# A minibinder for a GumN family protein, swap by swap

The surface covered here is mostly greasy. On the target, a GumN family protein from Colwelliaceae, several helices and the loops beside them offer a broad patch of methionines, broken up by other hydrophobic residues, threonines and glutamines. The binder is a 91-residue minibinder whose three helices lie against that patch, the third supplying many of the contacts. Structures and outcomes alike are computed, not measured: the effect of each sequence change is inferred from how a model sees the interface, so real binding remains unknown.

Target sequence: MKIRNLIAVVSLFSVAFASQAQAPVWQVSKKGNTVYIGGTVHVLSANDYPLPAAFAQAYQKSSVLVFEMDMSKAQTPEFQQQMLTKMTYQDGRTYADELKPETVTKLNKYMQEKGLPVGNLQMFKPSMLSVTLTMIELQRLGLGGTGVDAFYNTKGLSDKKSFKYLELPEQQIDYLANMGKGYEDELIHYTLDDMAKLPTVMQQMKGAWRVGNNQELYNIAAKEWQQSFPTSYNQLIVERNNNWLPEIEAYFANAEVEFVLVGALHLVGNDGVLAQLKKKGYSITQL

Starting binder sequence: DDDDDDDDDEEEVLEELLDELEDLFDLLPALLKDGDGDDFEDVMSEFMEIFLEFLKALDDEVDEEIKKTYMRKFLRLFPIFFFFFYFKFPS

Backbone model:
Amino acid sequence: MKIRNLIAVVSLFSVAFASQAQAPVWQVSKKGNTVYIGGTVHVLSANDYPLPAAFAQAYQKSSVLVFEMDMSKAQTPEFQQQMLTKMTYQDGRTYADELKPETVTKLNKYMQEKGLPVGNLQMFKPSMLSVTLTMIELQRLGLGGTGVDAFYNTKGLSDKKSFKYLELPEQQIDYLANMGKGYEDELIHYTLDDMAKLPTVMQQMKGAWRVGNNQELYNIAAKEWQQSFPTSYNQLIVERNNNWLPEIEAYFANAEVEFVLVGALHLVGNDGVLAQLKKKGYSITQL
Amino acid sequence: DDDDDDDDDEEEVLEELLDELEDLFDLLPALLKDGDGDDFEDVMSEFMEIFLEFLKALDDEVDEEIKKTYMRKFLRLFPIFFFFFYFKFPS
Repeated sequence: MKIRNLIAVVSLFSVAFASQAQAPVWQVSKKGNTVYIGGTVHVLSANDYPLPAAFAQAYQKSSVLVFEMDMSKAQTPEFQQQMLTKMTYQDGRTYADELKPETVTKLNKYMQEKGLPVGNLQMFKPSMLSVTLTMIELQRLGLGGTGVDAFYNTKGLSDKKSFKYLELPEQQIDYLANMGKGYEDELIHYTLDDMAKLPTVMQQMKGAWRVGNNQELYNIAAKEWQQSFPTSYNQLIVERNNNWLPEIEAYFANAEVEFVLVGALHLVGNDGVLAQLKKKGYSITQL
Repeated sequence: DDDDDDDDDEEEVLEELLDELEDLFDLLPALLKDGDGDDFEDVMSEFMEIFLEFLKALDDEVDEEIKKTYMRKFLRLFPIFFFFFYFKFPS
């Protein structure tokens, strides 16, 4: 057995392995009707494109795109006023009125070290602070690029696809506004403590996501969340999935083919949309 | 008048930054319709730069009523960008 034979075997294995690579896109079938479900992530850079080919394949076969909500509604004055009213203190209170002194000290120190003007952010409720500080850090790290759902929303508008939505904008405002309610100190500590891990966790999440490894993605991004903050996980993942399931099942009532694009964490674990559809007897094939 | 000129200079900087944010906001409908991922990333990156500069411009030397006025104007525009970031992340 010579080196040329070993190289030929490795080359054949590499080709076979590449031809069987999987993606975060699933074909779901029942009674001859098909719906595609893709997991999205929101922190892609130019280096993450092109997306796995299965996205384009599902997209081409679909006449309807399904997103979590209608982003065009986010540009209305009514939506903007709801966000402002629900995410900031309107009565002169500050986050210091809702956080323990130890938490305020830690938060103010973090913001000062980052060069942020503490006084100008005091009207932000803790949920808005958590997301704003994370957004600033992701942008500083170059991780604030276009996600999969934004990409397909734009492409679907250009190609004049039909659109459906799983939630109303008001529901998503409420999920954001209620994040950390009753555990504001823990939310802030979690936010600040995880900042140093953000680059590593995001890289690991993107790697697991790209090949549709839902067990690994659950272990990286959902397991600790579910164990440490089960009320938050139930509100933002489990309850939303349960509300979506009847809508998704209704898509199988006819031959129209939908491509459902939802955050990848909604597809992982025992409470994930894919696991729930499997329990209900749907045939599921990863592409 | 010198005091008025100093306040006018600070307010002019805040107004210029707010005008830049409004220009970015006006790009969103076309970006959502016909833009690609690179165009969106550029807009969000520019938004974050202007946002941080705006926060720094609201320093302790700015009159409190001016700070309240411009923060309120800014917060009318901020939710669309904040919302895109939040609902682009599973949490």

At the start, the binder's Phe82 sits among the target's Met83, Met128, Val131, Thr132 and Leu176, while its Phe83 reaches Met69, Met71, Ala74, Phe79, Met83 and Gln172. Each variant below carries one swap, made on the running best. A swap is carried forward only if its variant is predicted to beat that design.

## p.Glu41Met

Evaluated with p.Glu41Met in helix 2, this binder is predicted to bind more weakly than the running best, which remains the starting design. Glu41 lies against the target's Gly145. With Met41 the model settles on no reliable pose, so new contacts cannot be read. One inference is that an acidic, polar side chain suits this spot better than a greasy one.

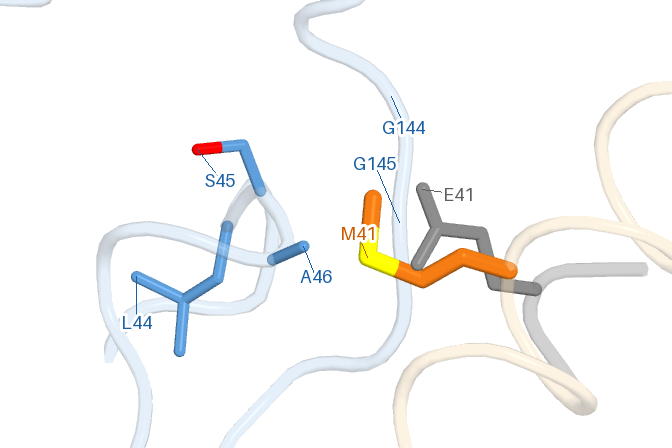
Close-up of p.Glu41Met near the target's Gly144, Gly145 and Leu44, with the old side chain in gray, the new one in orange and the target's residues in blue. Here and below, any dashes link polar atoms that lie close in one sampled model; the text goes by what most predictions agree on, which may be fewer bonds.

## p.Phe87Tyr

For p.Phe87Tyr, near the end of helix 3, predicted binding to the target is higher, and this variant becomes the running best. Phe87 touches only the target's Gln172. Tyr87 hydrogen-bonds through its side chain to the backbone of Glu68 and Met69, and also packs on Glu68, Met69, Met71, Asp149 and Gln172. Tyrosine keeps the aromatic ring and adds a polar hydroxyl, which probably explains the gain.

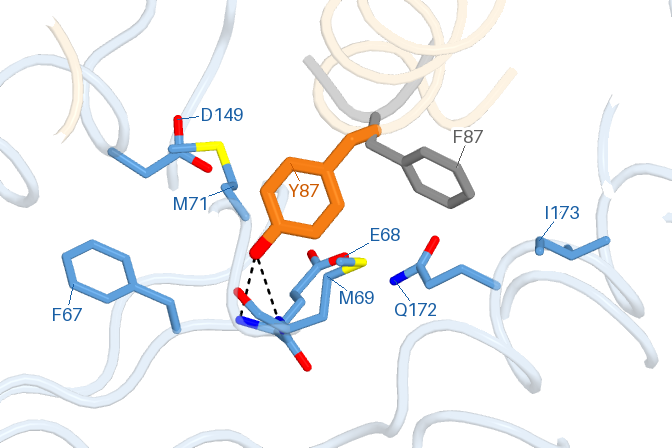
Close-up of p.Phe87Tyr beside the target's Glu68, Met69, Met71, Asp149 and Gln172.

## p.Ser91Asn

Introduced into the binder, p.Ser91Asn gives a predicted affinity that is conserved, so the Tyr87 design stays the running best. Residue 91 is the last in the chain, and either side chain packs on the target's Trp225. Tyr87 loses its hydrogen bond to the backbone of Glu68, yet the prediction holds level. Both residues are small and polar, which may be why little changes.

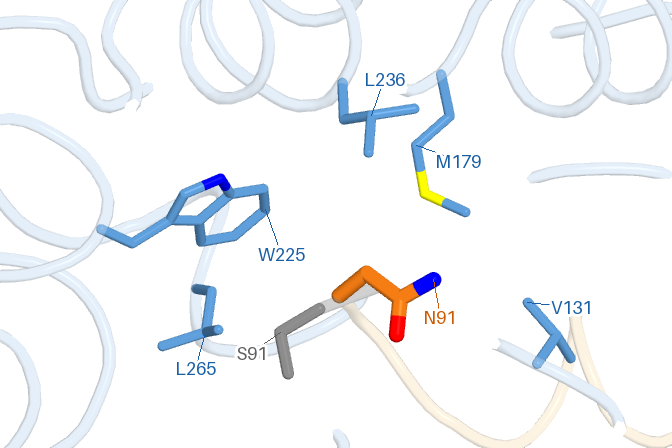
Close-up of p.Ser91Asn at the target's Trp225.

## p.Ile80Pro

This variant, with p.Ile80Pro in helix 3, is expected to bind more weakly than the running best, which is unchanged. Ile80 packs on the target's Ala74 and Gln75. Pro80 leaves the model without a dependable pose. Proline fits poorly inside a helix, so a disturbed helix 3 is a likely cause.

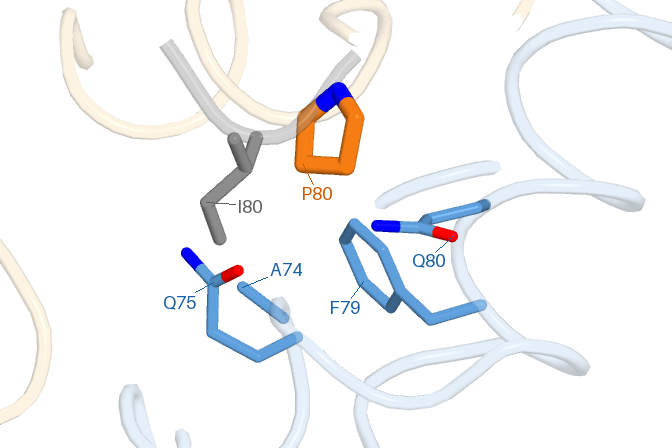
Close-up of p.Ile80Pro near the target's Ala74, Gln75, Phe79 and Gln80.

## p.Lys33Phe

For p.Lys33Phe, in helix 1, modelled binding to the target is lower, and the running best stays in place. Lys33 makes only marginal contact with the target's Leu157, and no trustworthy pose emerges for Phe33. The contacts therefore don't explain the drop. The swap does trade a charged, flexible chain for a hydrophobic ring at the edge of the interface, which may be unwelcome.

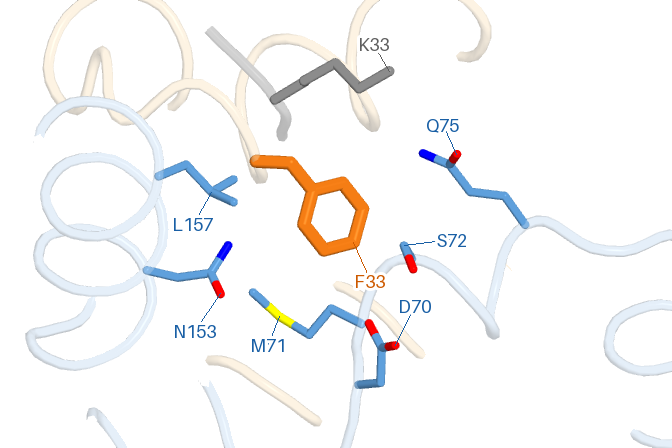
Close-up of p.Lys33Phe, with the variant laid onto the earlier design's pose, near the target's Met71, Asn153 and Leu157.

## p.Arg76Asn

Introduced into the binder, p.Arg76Asn gives a predicted affinity that is compromised, and the running best is kept. Arg76, in helix 3, only grazes the target's Gln80, and the model finds no pose for Asn76 that can be relied on. So slight a contact accounts for little. Asparagine is shorter than arginine and uncharged, but this swap alone cannot say which difference matters.

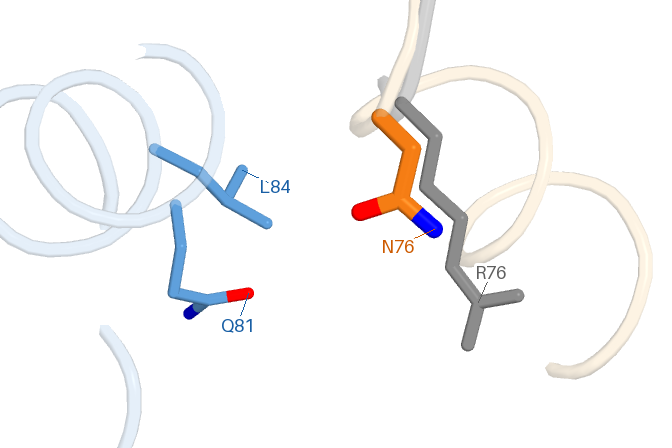
Close-up of p.Arg76Asn near the target's Gln81 and Leu84.

## p.Arg76Lys

With p.Arg76Lys at the same position, the binder is again predicted to bind more weakly than the running best, which does not change. Lys76 touches the target's Gln80 as lightly as Arg76 does. Elsewhere, the backbone hydrogen bond from Glu41 to Thr146 disappears, as does the packing of Pro90 on Leu265. Lysine keeps the positive charge, so charge alone does not seem to be enough here.

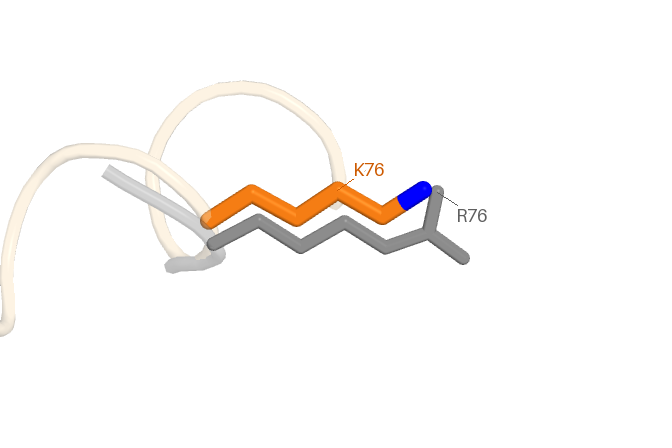
Close-up of p.Arg76Lys, where no target residue is close enough to be drawn.

## p.Phe83Met

For p.Phe83Met, in helix 3, predicted binding to the target is steady, and the running best is retained. Phe83 packs on the target's Met69, Ala74, Phe79, Met83 and Gln172. Met83 in the binder keeps Met69, Phe79 and the target's own Met83, but gives up Ala74 and Gln172. Methionine is also large and hydrophobic, which probably lets it stand in for the ring.

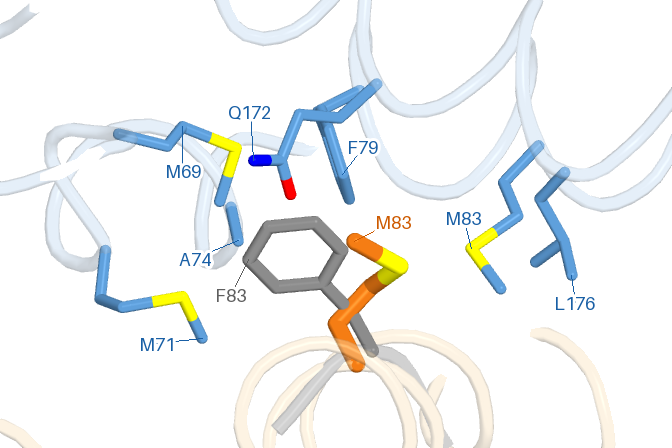
Close-up of p.Phe83Met among the target's Met69, Ala74, Phe79, Met83 and Gln172.

## p.Phe89Met

Introduced into the binder, p.Phe89Met gives a predicted affinity that is conserved, and the running best carries on. Residue 89 lies in the loop after helix 3. Phe89 packs on the target's Val43, Thr134 and Leu138, and Met89 on Val131 and Thr134. Again one bulky hydrophobic side chain replaces another, a plausible reason for the level result.

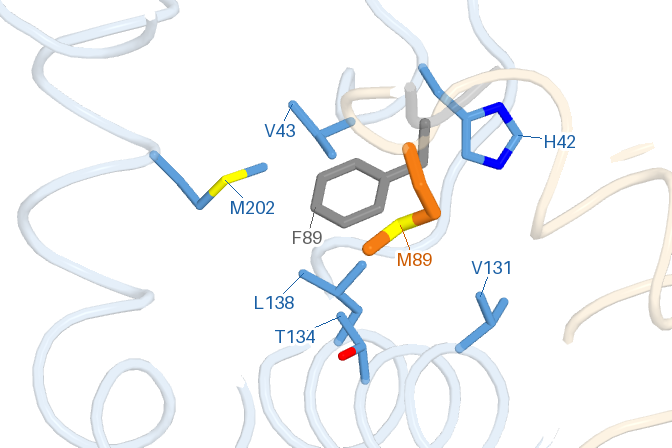
Close-up of p.Phe89Met near the target's Val43, Val131, Thr134 and Leu138.

## p.Leu58Ser

Carrying p.Leu58Ser in helix 2, this binder is predicted to bind more weakly than the running best, which stands. Leu58 packs on the target's Asn120 and hydrogen-bonds to it through its backbone. The model offers no reliable pose for Ser58. Serine is smaller and polar, so lost hydrophobic bulk is a reasonable suspect.

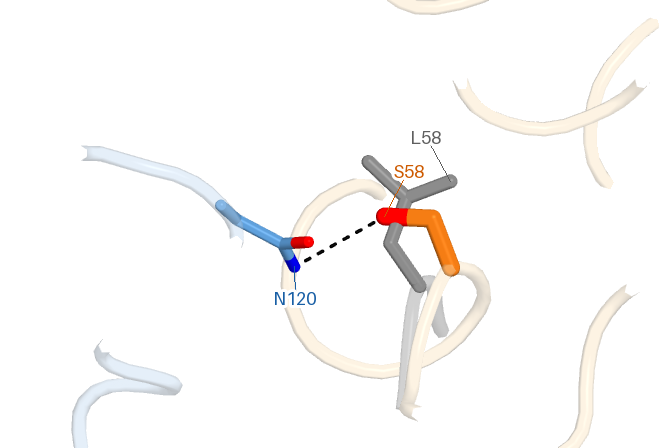
Close-up of p.Leu58Ser at the target's Asn120.

## p.Pro79Val

For p.Pro79Val, in helix 3, computed binding to the target is far higher, and this variant becomes the running best. Pro79 packs on the target's Gln80 and Met83, while Val79 packs on Met83 and Leu84. Nearby, Arg76 gains a backbone hydrogen bond to Gln80, and both Leu32 and Phe40 now reach Met71. Some contacts are lost, including backbone hydrogen bonds from Gly37 and Glu41 to Thr146. Valine fits a helix better than proline does, which may let helix 3 sit better.

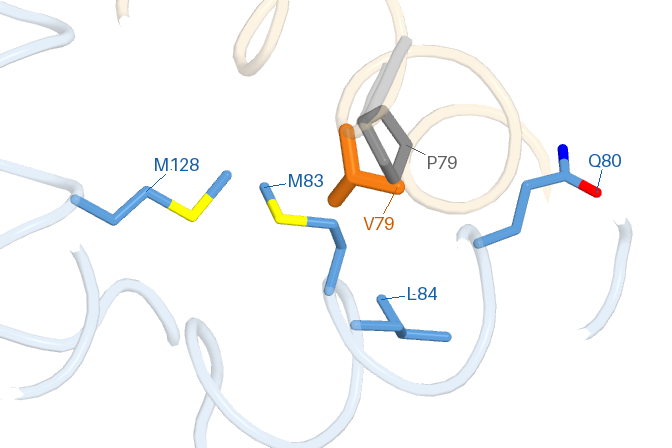
Close-up of p.Pro79Val beside the target's Gln80, Met83 and Leu84.

## p.Phe40Ser

Introduced into the binder, p.Phe40Ser gives a predicted affinity that is severely compromised, and the Val79 design remains the running best. Phe40, in helix 2, packs on the target's Met71. Ser40 instead hydrogen-bonds to Thr146, while Leu32 loses Met71 and Arg76 loses its backbone hydrogen bond to Gln80. The polar contact gained seems not to repay the lost hydrophobic bulk.

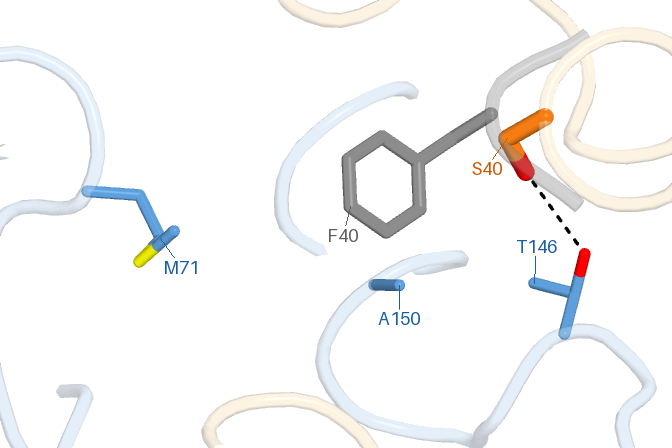
Close-up of p.Phe40Ser near the target's Met71, Thr146 and Ala150.

## p.Glu41Asp

With p.Glu41Asp, the binder is predicted to bind as strongly as the running best, which is not replaced. Glu41 packs on the target's Thr146. Asp41 does too, and adds hydrogen bonds to that residue's side chain and backbone. The extra bonds bring no predicted gain, but the negative charge is kept, which may be why nothing is lost.

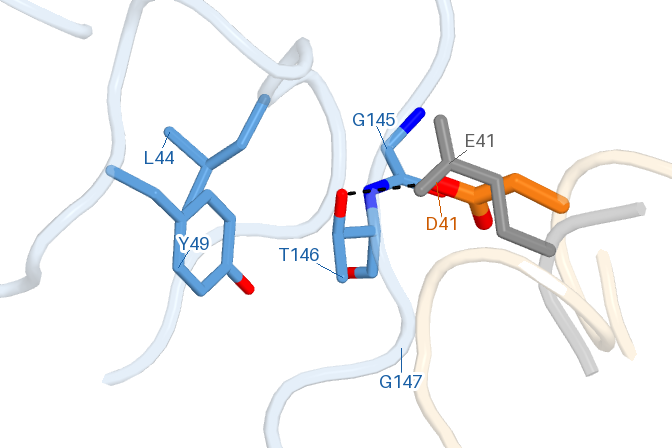
Close-up of p.Glu41Asp near the target's Gly145, Thr146 and Gly147.

## p.Phe40Met

For p.Phe40Met, modelled binding to the target is steady, and the running best holds. Phe40 packs on the target's Met71, whereas Met40 has no lasting contact of its own. Phe83 picks up Met71 instead, and Phe78 picks up Met135. Position 40 seems to tolerate another large hydrophobic residue, even without a direct contact to show for it.

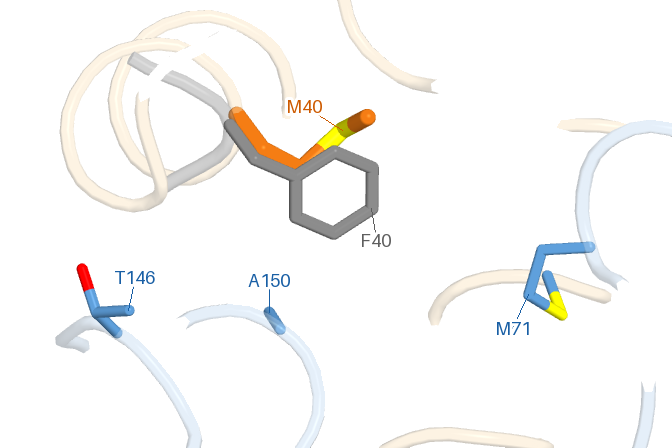
Close-up of p.Phe40Met near the target's Met71, Thr146 and Ala150.

## p.Phe82Leu

Introduced into the binder, p.Phe82Leu gives a predicted affinity that is compromised, so the running best is unchanged. Phe82, in helix 3, packs on the target's Met83, Met128, Val131, Met135 and Leu176. Leu82 keeps Met128 and Val131 and gains Thr132, but loses the other three. Leucine is smaller and lacks the aromatic ring, so it probably fills this pocket less well.

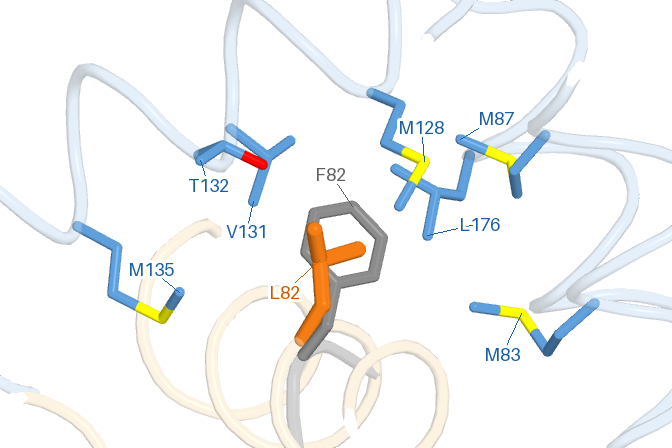
Close-up of p.Phe82Leu among the target's Met83, Met128, Val131, Thr132, Met135 and Leu176.

## p.Tyr86Trp

With p.Tyr86Trp in helix 3, this binder is predicted to bind more strongly than the running best and takes its place. Tyr86 packs on the target's Val131 and Leu176. Trp86 keeps both and adds Gln172 and Tyr175. The larger aromatic surface is the likely source of the gain.

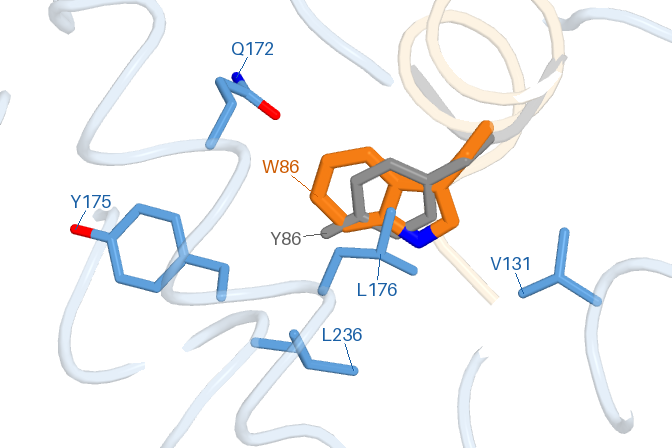
Close-up of p.Tyr86Trp beside the target's Val131, Gln172, Tyr175 and Leu176.

## p.Asp36Tyr

For p.Asp36Tyr, in the loop between helices 1 and 2, predicted binding to the target is steady, and the Trp86 design stays the running best. Asp36 has no lasting contact. Tyr36 packs on the target's Met71, Ala150 and Asn153, and its backbone hydrogen-bonds to Thr154. The contacts don't explain why so much new touching brings no predicted benefit.

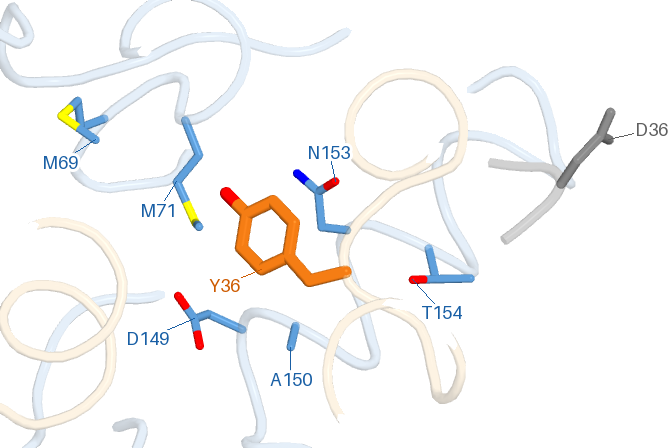
Close-up of p.Asp36Tyr, with the old binder laid onto the new pose, near the target's Met71, Ala150, Asn153 and Thr154.

## The final design

The overall best is the starting design with p.Phe87Tyr, p.Pro79Val and p.Tyr86Trp. It is predicted to bind far more strongly than the start, through an interface the model places with confidence.

Final binder sequence: DDDDDDDDDEEEVLEELLDELEDLFDLLPALLKDGDGDDFEDVMSEFMEIFLEFLKALDDEVDEEIKKTYMRKFLRLFVIFFFFFWYKFPS

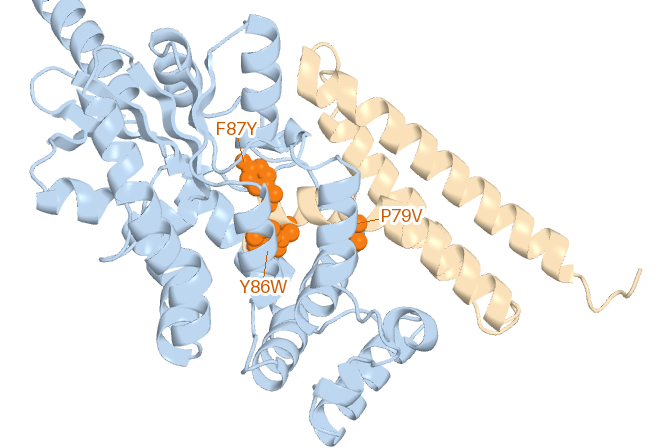
The whole final complex, with the target in pale blue, the binder in pale orange and the side chains that differ from the start as orange spheres.

## What this target wants from a binder

The predictions favor a third helix that presents large hydrophobic and aromatic side chains to the target's methionine-rich surface. Position 82 favors phenylalanine over leucine, and position 86 favors tryptophan over tyrosine. Positions 83 and 89 accept phenylalanine or methionine about equally. At 87, tyrosine does better than phenylalanine, pairing a ring with hydrogen bonds to the target's backbone.

Proline is best kept out of the middle of helix 3: removing it at 79 is predicted to help greatly, and adding it at 80 to hurt. In helix 2, position 40 wants a large hydrophobic residue, either phenylalanine or methionine, and serine is predicted to be very costly. Serine also does worse than leucine at 58. Position 41 favors an acidic residue, glutamate or aspartate, over methionine.

Arginine at 76 is preferred to both asparagine and lysine, and lysine at 33 to phenylalanine, though the contacts give little reason for either. Positions 36 and 91 tolerate the swaps tried. New contacts alone are a poor guide: both p.Asp36Tyr and p.Glu41Asp add them with no predicted gain.